The target is an ARID domain-containing protein from Spiralia.

Target sequence: LKQLYELSDDPKRKNFLDDLFSFMQKRGTPVNRIPIMAKQTLDLYELFQLVVSKGGLVEVINKKLWREVTKGLNLPSSITSAAFTLRTQYMKYLYPYECERLKLSTLSELQYAVDGNR

Starting binder sequence: SRRAMRRRQMRAAFRLDRVLADKRASDAEFDDALQELVDAFAGSPEYGGKARRVRATRSMRRKKKAAIDLGWEIMQDLPAEEGEEFLN

Predicted starting complex, target first:
């Protein structure tokens, strides 16, 4: 997890990661692995900021914004599996935190958004 | 079954994604992966026609761009629970 702290010099990065990991540990779902994507550490701080800037996970799903999120992470646009991977990683590692800290959506709204994509 | 159909569709979508990302993949390998996608989505009202139009594109450069665009549409619709086994 140390690699996530070293991805930028932004002091808000440390504050975010400390809060996220503490929250997920208390929730009983600790973050034990660093997600890797395109041979790079998935930057959970930047991913969270990008999704929140677009209105939160439910909004990104409903408006199909994963291609834009991928651009913001500086990942190649030819990797279309990023749409699936970023969604699943956000749901696993970040969505509980988004709900608790920002309350941008509810679990019911997420379930509706996921079902509507079928 | 509907689950089996979705698994075939996921397999085809992830294969095409890997081929598009592989700078060493031949045009023949790309066309084969694209054909598998067309076959897997043949019964899809939303994607069947789109996939056939991508295959019909004559310029290889334009065909690959269209395949990337279609891949983004498809990947954003795939169910999260069923797709985890296709991640590498």
């Amino acid at each position: 997890l140390k690699q996530l702290y070293e991805l930028s010099d932004d002091p808000k990065r440390k504050n975010f990661l400390d809060d996220l990991f503490s929250f997920m540990q208390k929730r009983g779902t600790p973050v034990n692995r660093i997600p890797i994507m395109a041979k790079q550490t998935l930057d959970l701080y930047e991913l969270f900021q990008l999704v929140v800037s677009k209105g939160g996970l439910v909004e990104v799903i409903n408006k199909k914004l994963w291609r834009e999120v991928t651009k913001g992470l500086n990942l190649p646009s030819s990797i279309t599996s990023a749409a699936f991977t970023l969604r699943t990683q956000y749901m696993k590692y970040l969505y509980p935190y988004e709900c608790e800290r920002l309350k941008l959506s509810t679990l019911s709204e997420l379930q509706y958004a996921v079902d509507g994509n079928r | 079954s509907r689950r089996a159909m979705r698994r075939r569709q996921m397999r085809a979508a992830f294969r095409l994604d890997r081929v598009l990302a592989d700078k060493r993949a031949s045009d023949a390998e790309f066309d084969d992966a694209l054909q598998e996608l067309v076959d897997a989505f043949a019964g899809s009202p939303e994607y069947g026609g789109k996939a056939r139009r991508v295959r019909a594109t004559r310029s290889m450069r334009r065909k690959k761009k269209a395949a990337i665009d279609l891949g983004w549409e498809i990947m954003q619709d795939l169910p999260a629970e069923e797709g985890e086994e296709f991640l590498n």

Everything said here about binding, structures and outcomes alike, is computed rather than measured.

The first step is Q76N, in the binder's fourth helix. Q76 lies against target K64, W66 and A83, hydrogen-bonds to the backbone of target L65 and W66, and uses its own backbone to bond with target R87 and N117. Predicted affinity decreases, so the starting design remains the baseline. Of those contacts, N76 keeps only the one with K64. Asparagine has the same amide but is one methylene shorter, and probably cannot reach the target backbone.

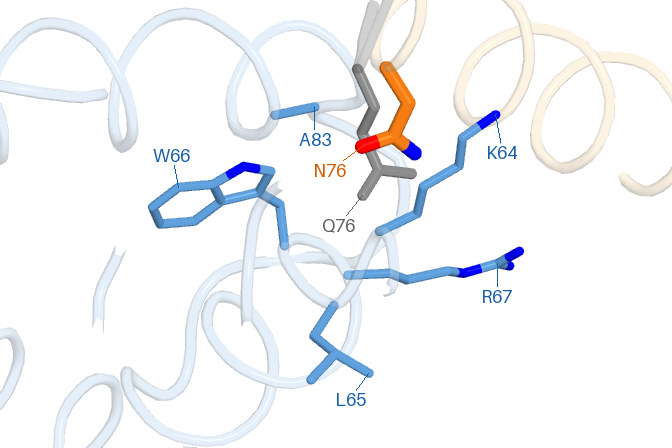
Q76N, with the old side chain in gray, the new one in orange, and target K64, L65, W66, R67 and A83 in blue. In every panel, a dashed line is a polar contact in that particular model; the description keeps to bonds found in a majority of the models.

Step 2 combines A21S in helix 1 with M75F in helix 4. A21 has no consistent partner, while M75 rests against target T80 and S81. The pair is predicted to strengthen binding and becomes the baseline. S21 hydrogen-bonds to the backbone of target S78. F75 keeps methionine's contacts, adds target F84 and makes a backbone hydrogen bond to target R87. Nearby, binder I68 picks up target T80, and binder L78 picks up target F84. Both the new hydroxyl and the aromatic contact could help, and the credit cannot be divided.

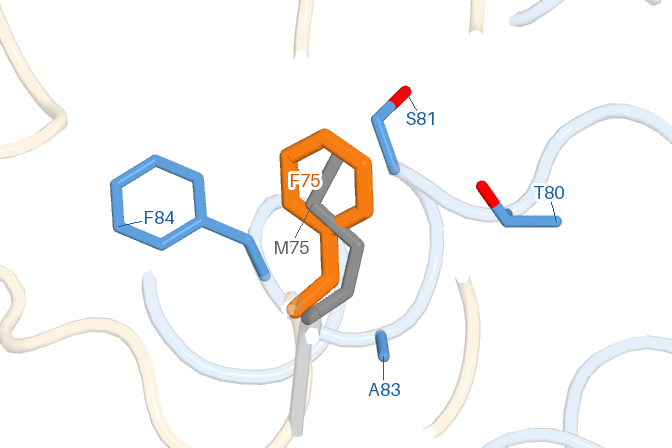
M75F beside target T80, S81, A83 and F84.

Next come F75Y and G83Y. Binder F75 covers target T80, S81 and F84, and binder G83, in helix 5, only grazes F84. The result is a large predicted loss, and neither is kept. Both tyrosines touch F84, and binder E82 gains a salt bridge to target R118, but position 75 loses its bond to target R87 and binder W72 loses target A82. A poorly accommodated hydroxyl at 75 or crowding from the ring at 83 could be responsible.

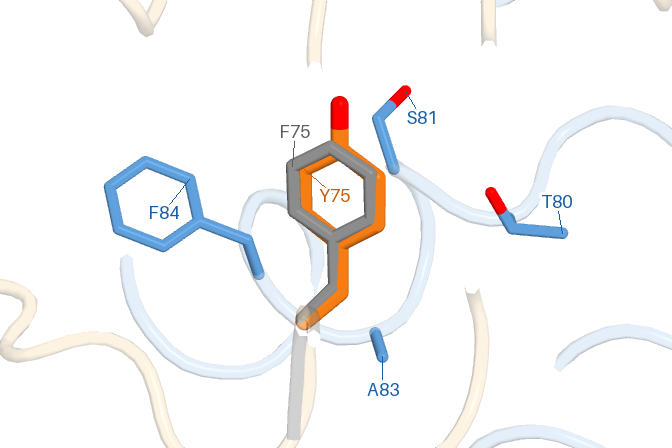
F75Y with target T80, S81, A83 and F84.

Step 4 pairs Q76E with A80P. Binder Q76 sits against target K64, W66 and A83, while binder A80, in helix 5, brushes target F84, R87 and T88. Predicted affinity is essentially unchanged, and the baseline stays. E76 retains glutamine's contacts and hydrogen-bonds to the backbone of target W66, and P80 meets target M91 and V114. Binder L87 gains target T88, while binder F75 loses its bond to target R87, so the gains and losses may cancel.

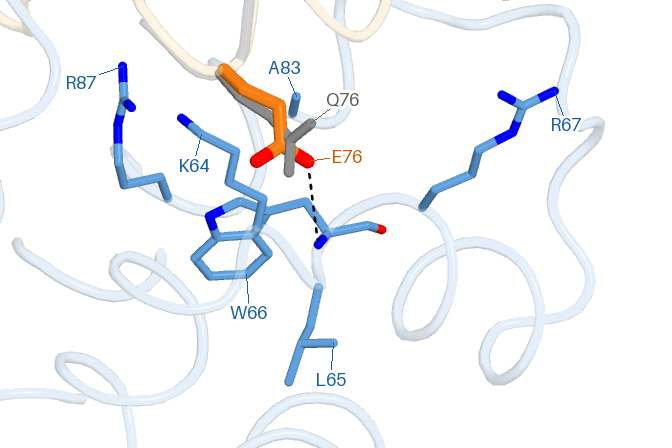
Q76E among target K64, L65, W66, R67, A83 and R87.

Step 5 makes F75I and D77L in helix 4. Binder F75 lies across target T80, S81 and F84, and binder D77 forms a salt bridge with target K64 and touches target N117. Together they are predicted to impair binding severely, and both are dropped. The binder cannot be placed reliably, so there are no new contacts to interpret. Trading a flat ring for a β-branched side chain may spoil the fit, but the removal of a charge comes with it.

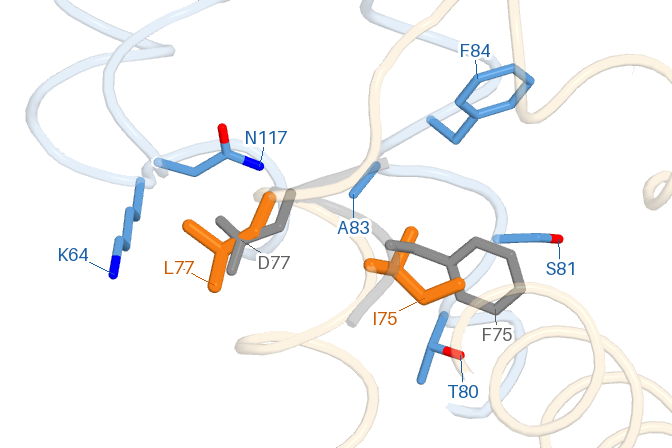
F75I and D77L with target K64, T80, S81, A83, F84 and N117.

G71L follows, at a helix 4 glycine that makes only glancing contact with target T80. It is predicted to weaken binding and is set aside. L71 does press against T80, but its binder neighbor W72 loses target A82. The added bulk probably disturbs the way this helix sits on the target.

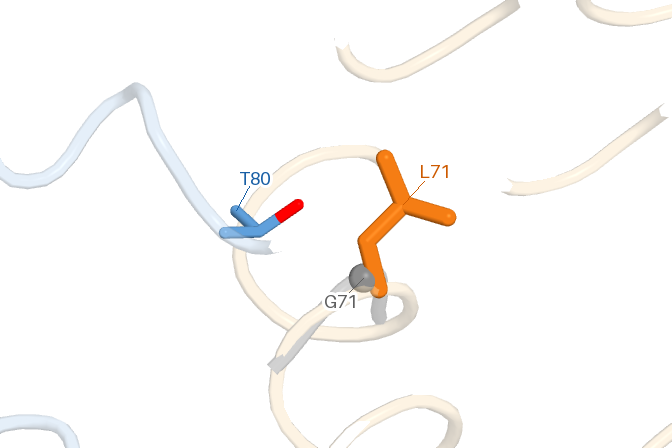
G71L next to target T80.

Step 7 takes Q76E alone, replacing the glutamine that contacts target K64, W66 and A83. Predicted affinity holds level, and the baseline keeps glutamine. E76 preserves those contacts and the bonds from its backbone to target R87 and N117, and it bonds to the backbone of target W66. Since glutamate is tolerated and asparagine is not, length appears to matter more than charge. The comparison also suggests that A80P adds little in step 4.

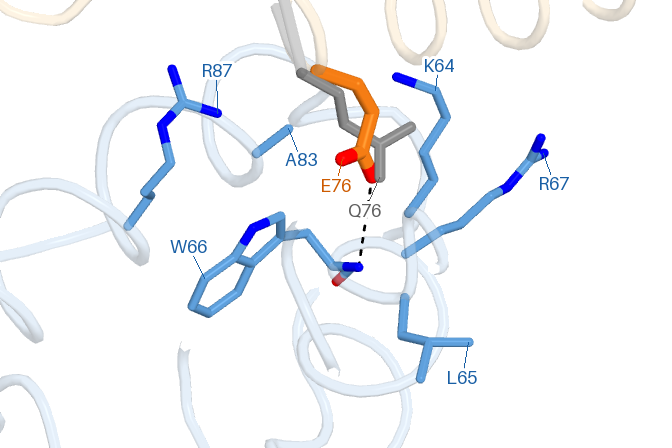
Q76E with target K64, L65, W66, R67, A83 and R87.

With G71K, step 8 returns to the binder glycine that skims target T80. Predicted affinity decreases sharply, and glycine stays. The model gives no dependable placement of the binder. Both leucine and lysine do worse than glycine, which suggests limited room, and lysine may pay an extra price for bringing a charge into it.

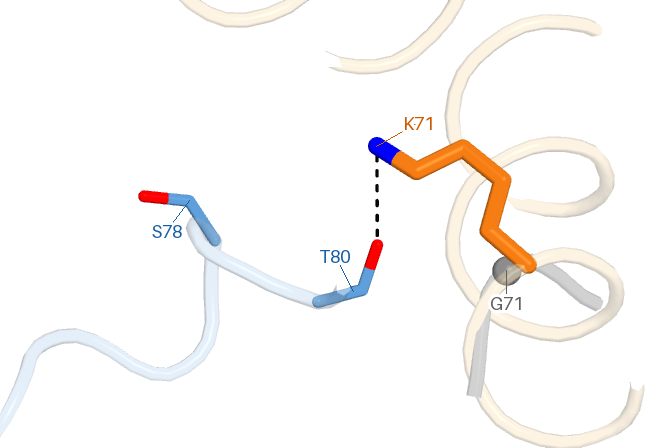
G71K near target S78 and T80.

Step 9 joins M5R to A80P. Binder M5, in helix 1, has no steady partner, and binder A80 lightly touches target F84, R87 and T88. There is no clear predicted gain or loss, so neither is adopted. R5 makes no steady contact either. P80 again reaches target M91 and V114, and binder L87 gains target T88, but binder W72 loses target A82 and binder F75 loses its bond to target R87. Proline seems to exchange one set of contacts for another.

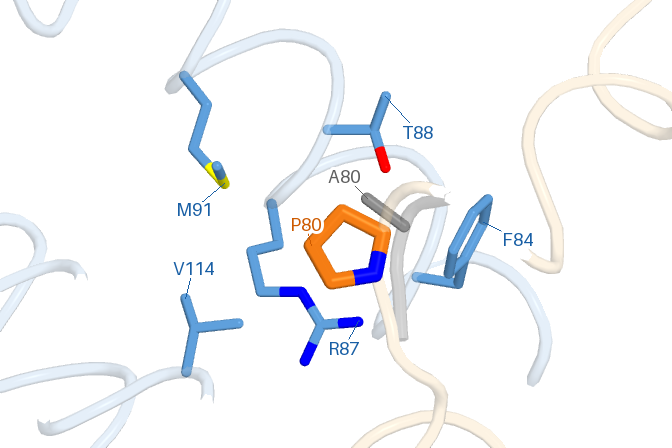
A80P with target F84, R87, T88, M91 and V114.

In step 10, D77F replaces the aspartate that pairs with target K64 and touches target N117. Binding is predicted to stay about the same, and the baseline stands. F77 lies against both residues, so nonpolar contact may compensate for the salt bridge. That bridge looks dispensable, which shifts suspicion for step 5 toward F75I, although leucine at 77 is not tested alone.

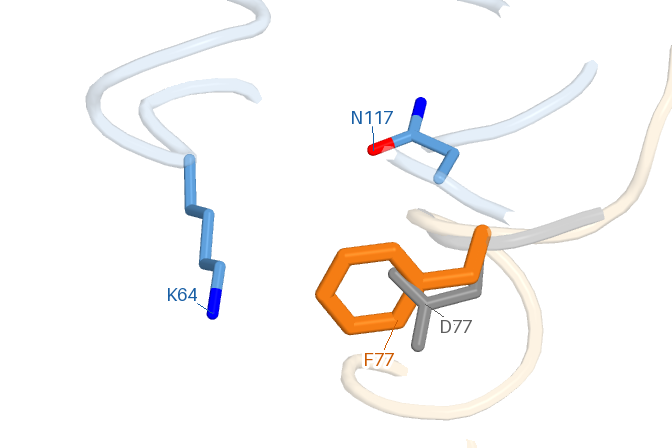
D77F beside target K64 and N117.

Step 11 is E81Y, at a helix 5 glutamate that forms a salt bridge with target R118. Predicted affinity hardly moves, and the substitution is not kept. Y81 finds no lasting partner, binder P79 loses R118, and binder F75 loses its bond to target R87. These contacts apparently contribute little, as is common for solvent-exposed charge pairs.

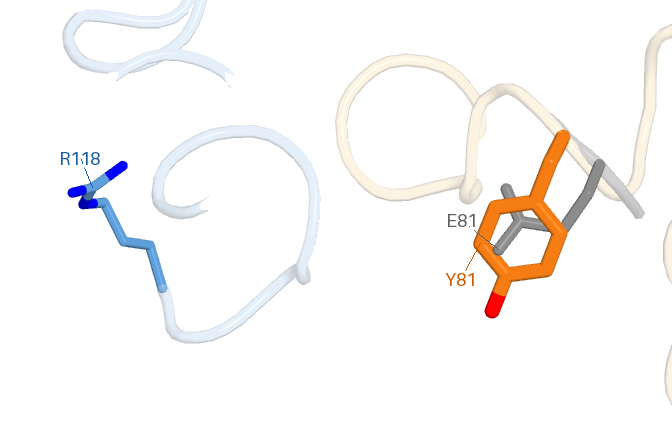
E81Y and target R118.

Step 12 combines L78M with A80P. Binder L78, in the loop after helix 4, touches target F84 and bonds through its backbone to target R87, while binder A80 skims target F84, R87 and T88. This brings a predicted gain, and both enter the baseline. M78 keeps leucine's contacts, P80 meets target V114, and binder F75 loses its bond to R87. The contacts do not explain the gain well. The earlier pairs containing A80P are neutral, so flexible methionine may fit better against F84, alone or with proline's help.

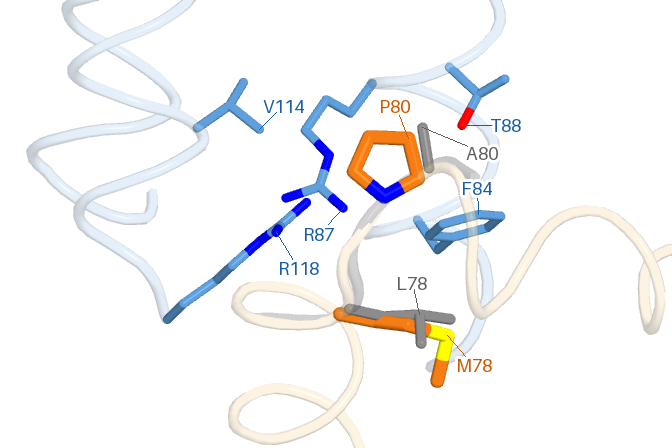
L78M and A80P with target F84, R87, T88, V114 and R118.

Next is D17S in helix 1. Binder D17 hydrogen-bonds to both the backbone and side chains of target T80 and S81, and rests against S81. Predicted affinity increases, and serine is carried forward. S17 keeps all of these interactions, while binder S21 gains contact with target S78 and binder L87 with target T88. A small hydroxyl probably serves the same network without the cost of stripping water from a carboxylate.

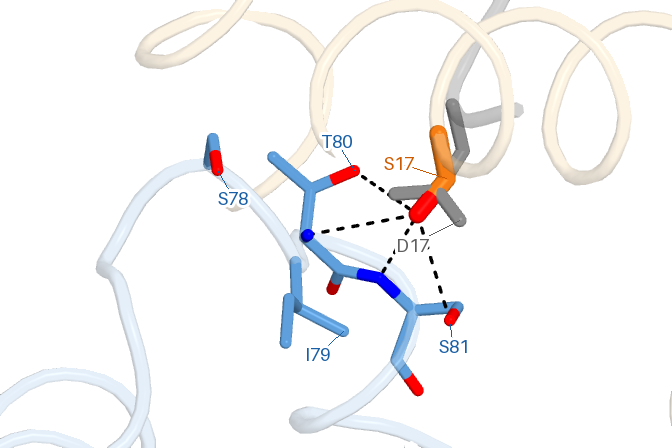
D17S with target S78, I79, T80 and S81.

Step 14 makes S17D and L20A, both in helix 1. Binder S17 bonds to target T80 and S81, and binder L20 only grazes target S78. The pair is predicted to weaken binding, leaving the baseline in place. D17 keeps the hydrogen bonds and touches target I79, which binder S21 loses, while A20 remains marginal. Undoing the previous substitution could account for the loss, though L20A may contribute.

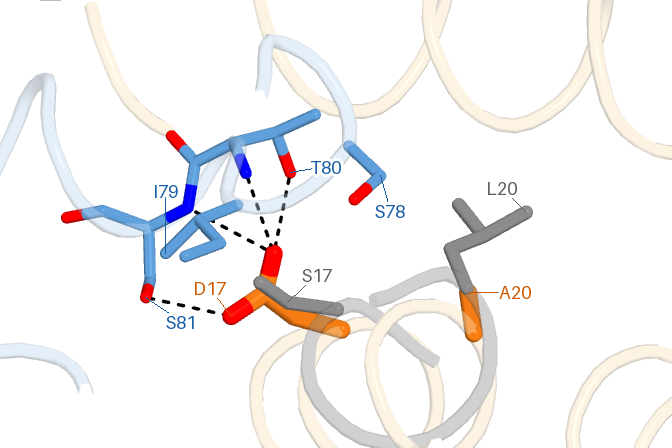
S17D and L20A near target S78, I79, T80 and S81.

Step 15, D77E, lengthens the binder side chain paired with target K64. The predicted effect is negligible, so aspartate stays. E77 holds the salt bridge and also touches target N117. With aspartate, glutamate and phenylalanine faring alike, this position seems permissive.

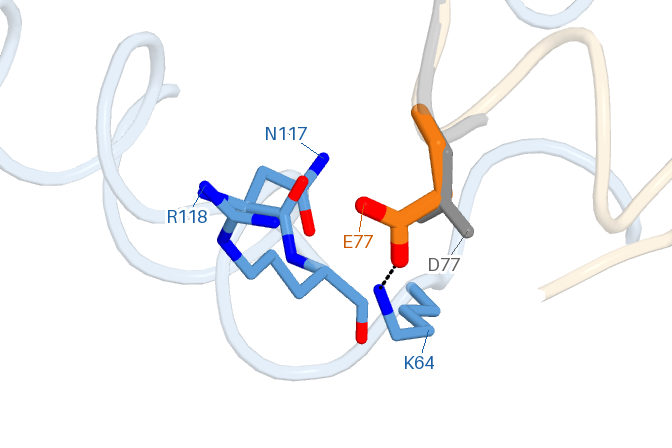
D77E with target K64, N117 and R118.

Step 16 combines F14I in helix 1 with F75H in helix 4. Both phenylalanines contact target S81 and F84, and F75 also touches target T80. A large predicted loss follows, and both phenylalanines are retained. I14 has no steady contact, H75 keeps only T80 and S81, and binder M78 also loses F84. The hydrophobic cluster around target F84 seems to come apart, though neither substitution can be blamed alone.

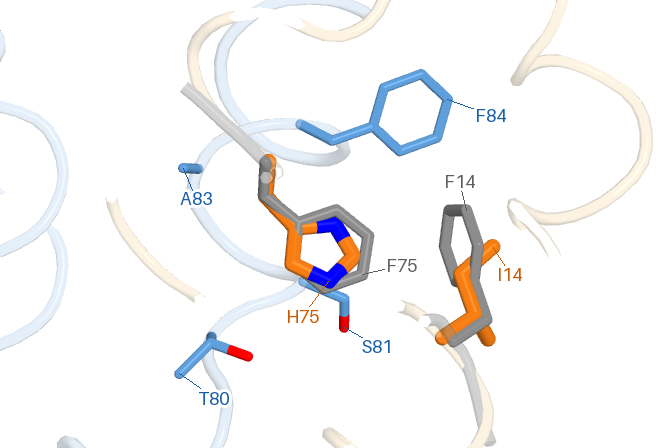
F14I and F75H with target T80, S81, A83 and F84.

The best design overall is the one from step 13, carrying D17S, A21S, M75F, L78M and A80P. It is predicted to bind far more strongly than the starting design, and its interface is modelled with confidence.

Final binder sequence: SRRAMRRRQMRAAFRLSRVLSDKRASDAEFDDALQELVDAFAGSPEYGGKARRVRATRSMRRKKKAAIDLGWEIFQDMPPEEGEEFLN

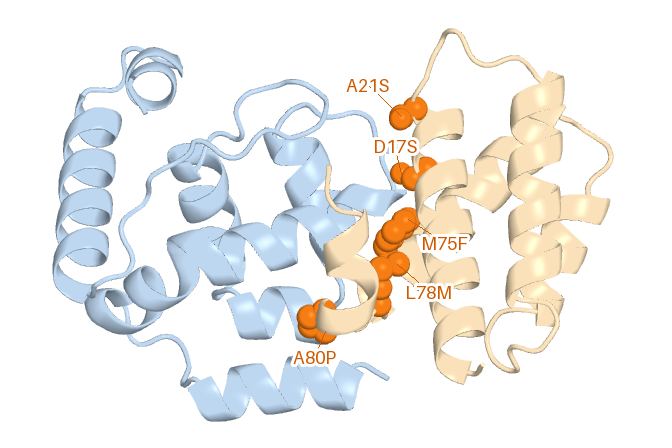
The final complex, with the target in pale blue, the binder in pale orange and the side chains that differ from the start as orange spheres.

For this target, the predictions favor a hydrophobic cluster around its F84, supplied by binder F14, F75, M78 and L87. Beside it, target S78 to S81 suits small polar partners, with serine preferred over aspartate at binder 17 and another serine at 21. Binder W72, never varied, spans target W66, R67, T70, S77, T80, A82 and A83, next to a salt bridge from binder D69 to target R67. Binder 76 needs the reach of glutamine or glutamate, and P80 offers a nonpolar contact with target V114.

The salt bridges at binder 77 and 81 appear optional. The predictions argue against shortening 76 or adding bulk at 71. Replacing F75 also looks risky: tyrosine, isoleucine and histidine all accompany large predicted losses, although each comes with a second substitution.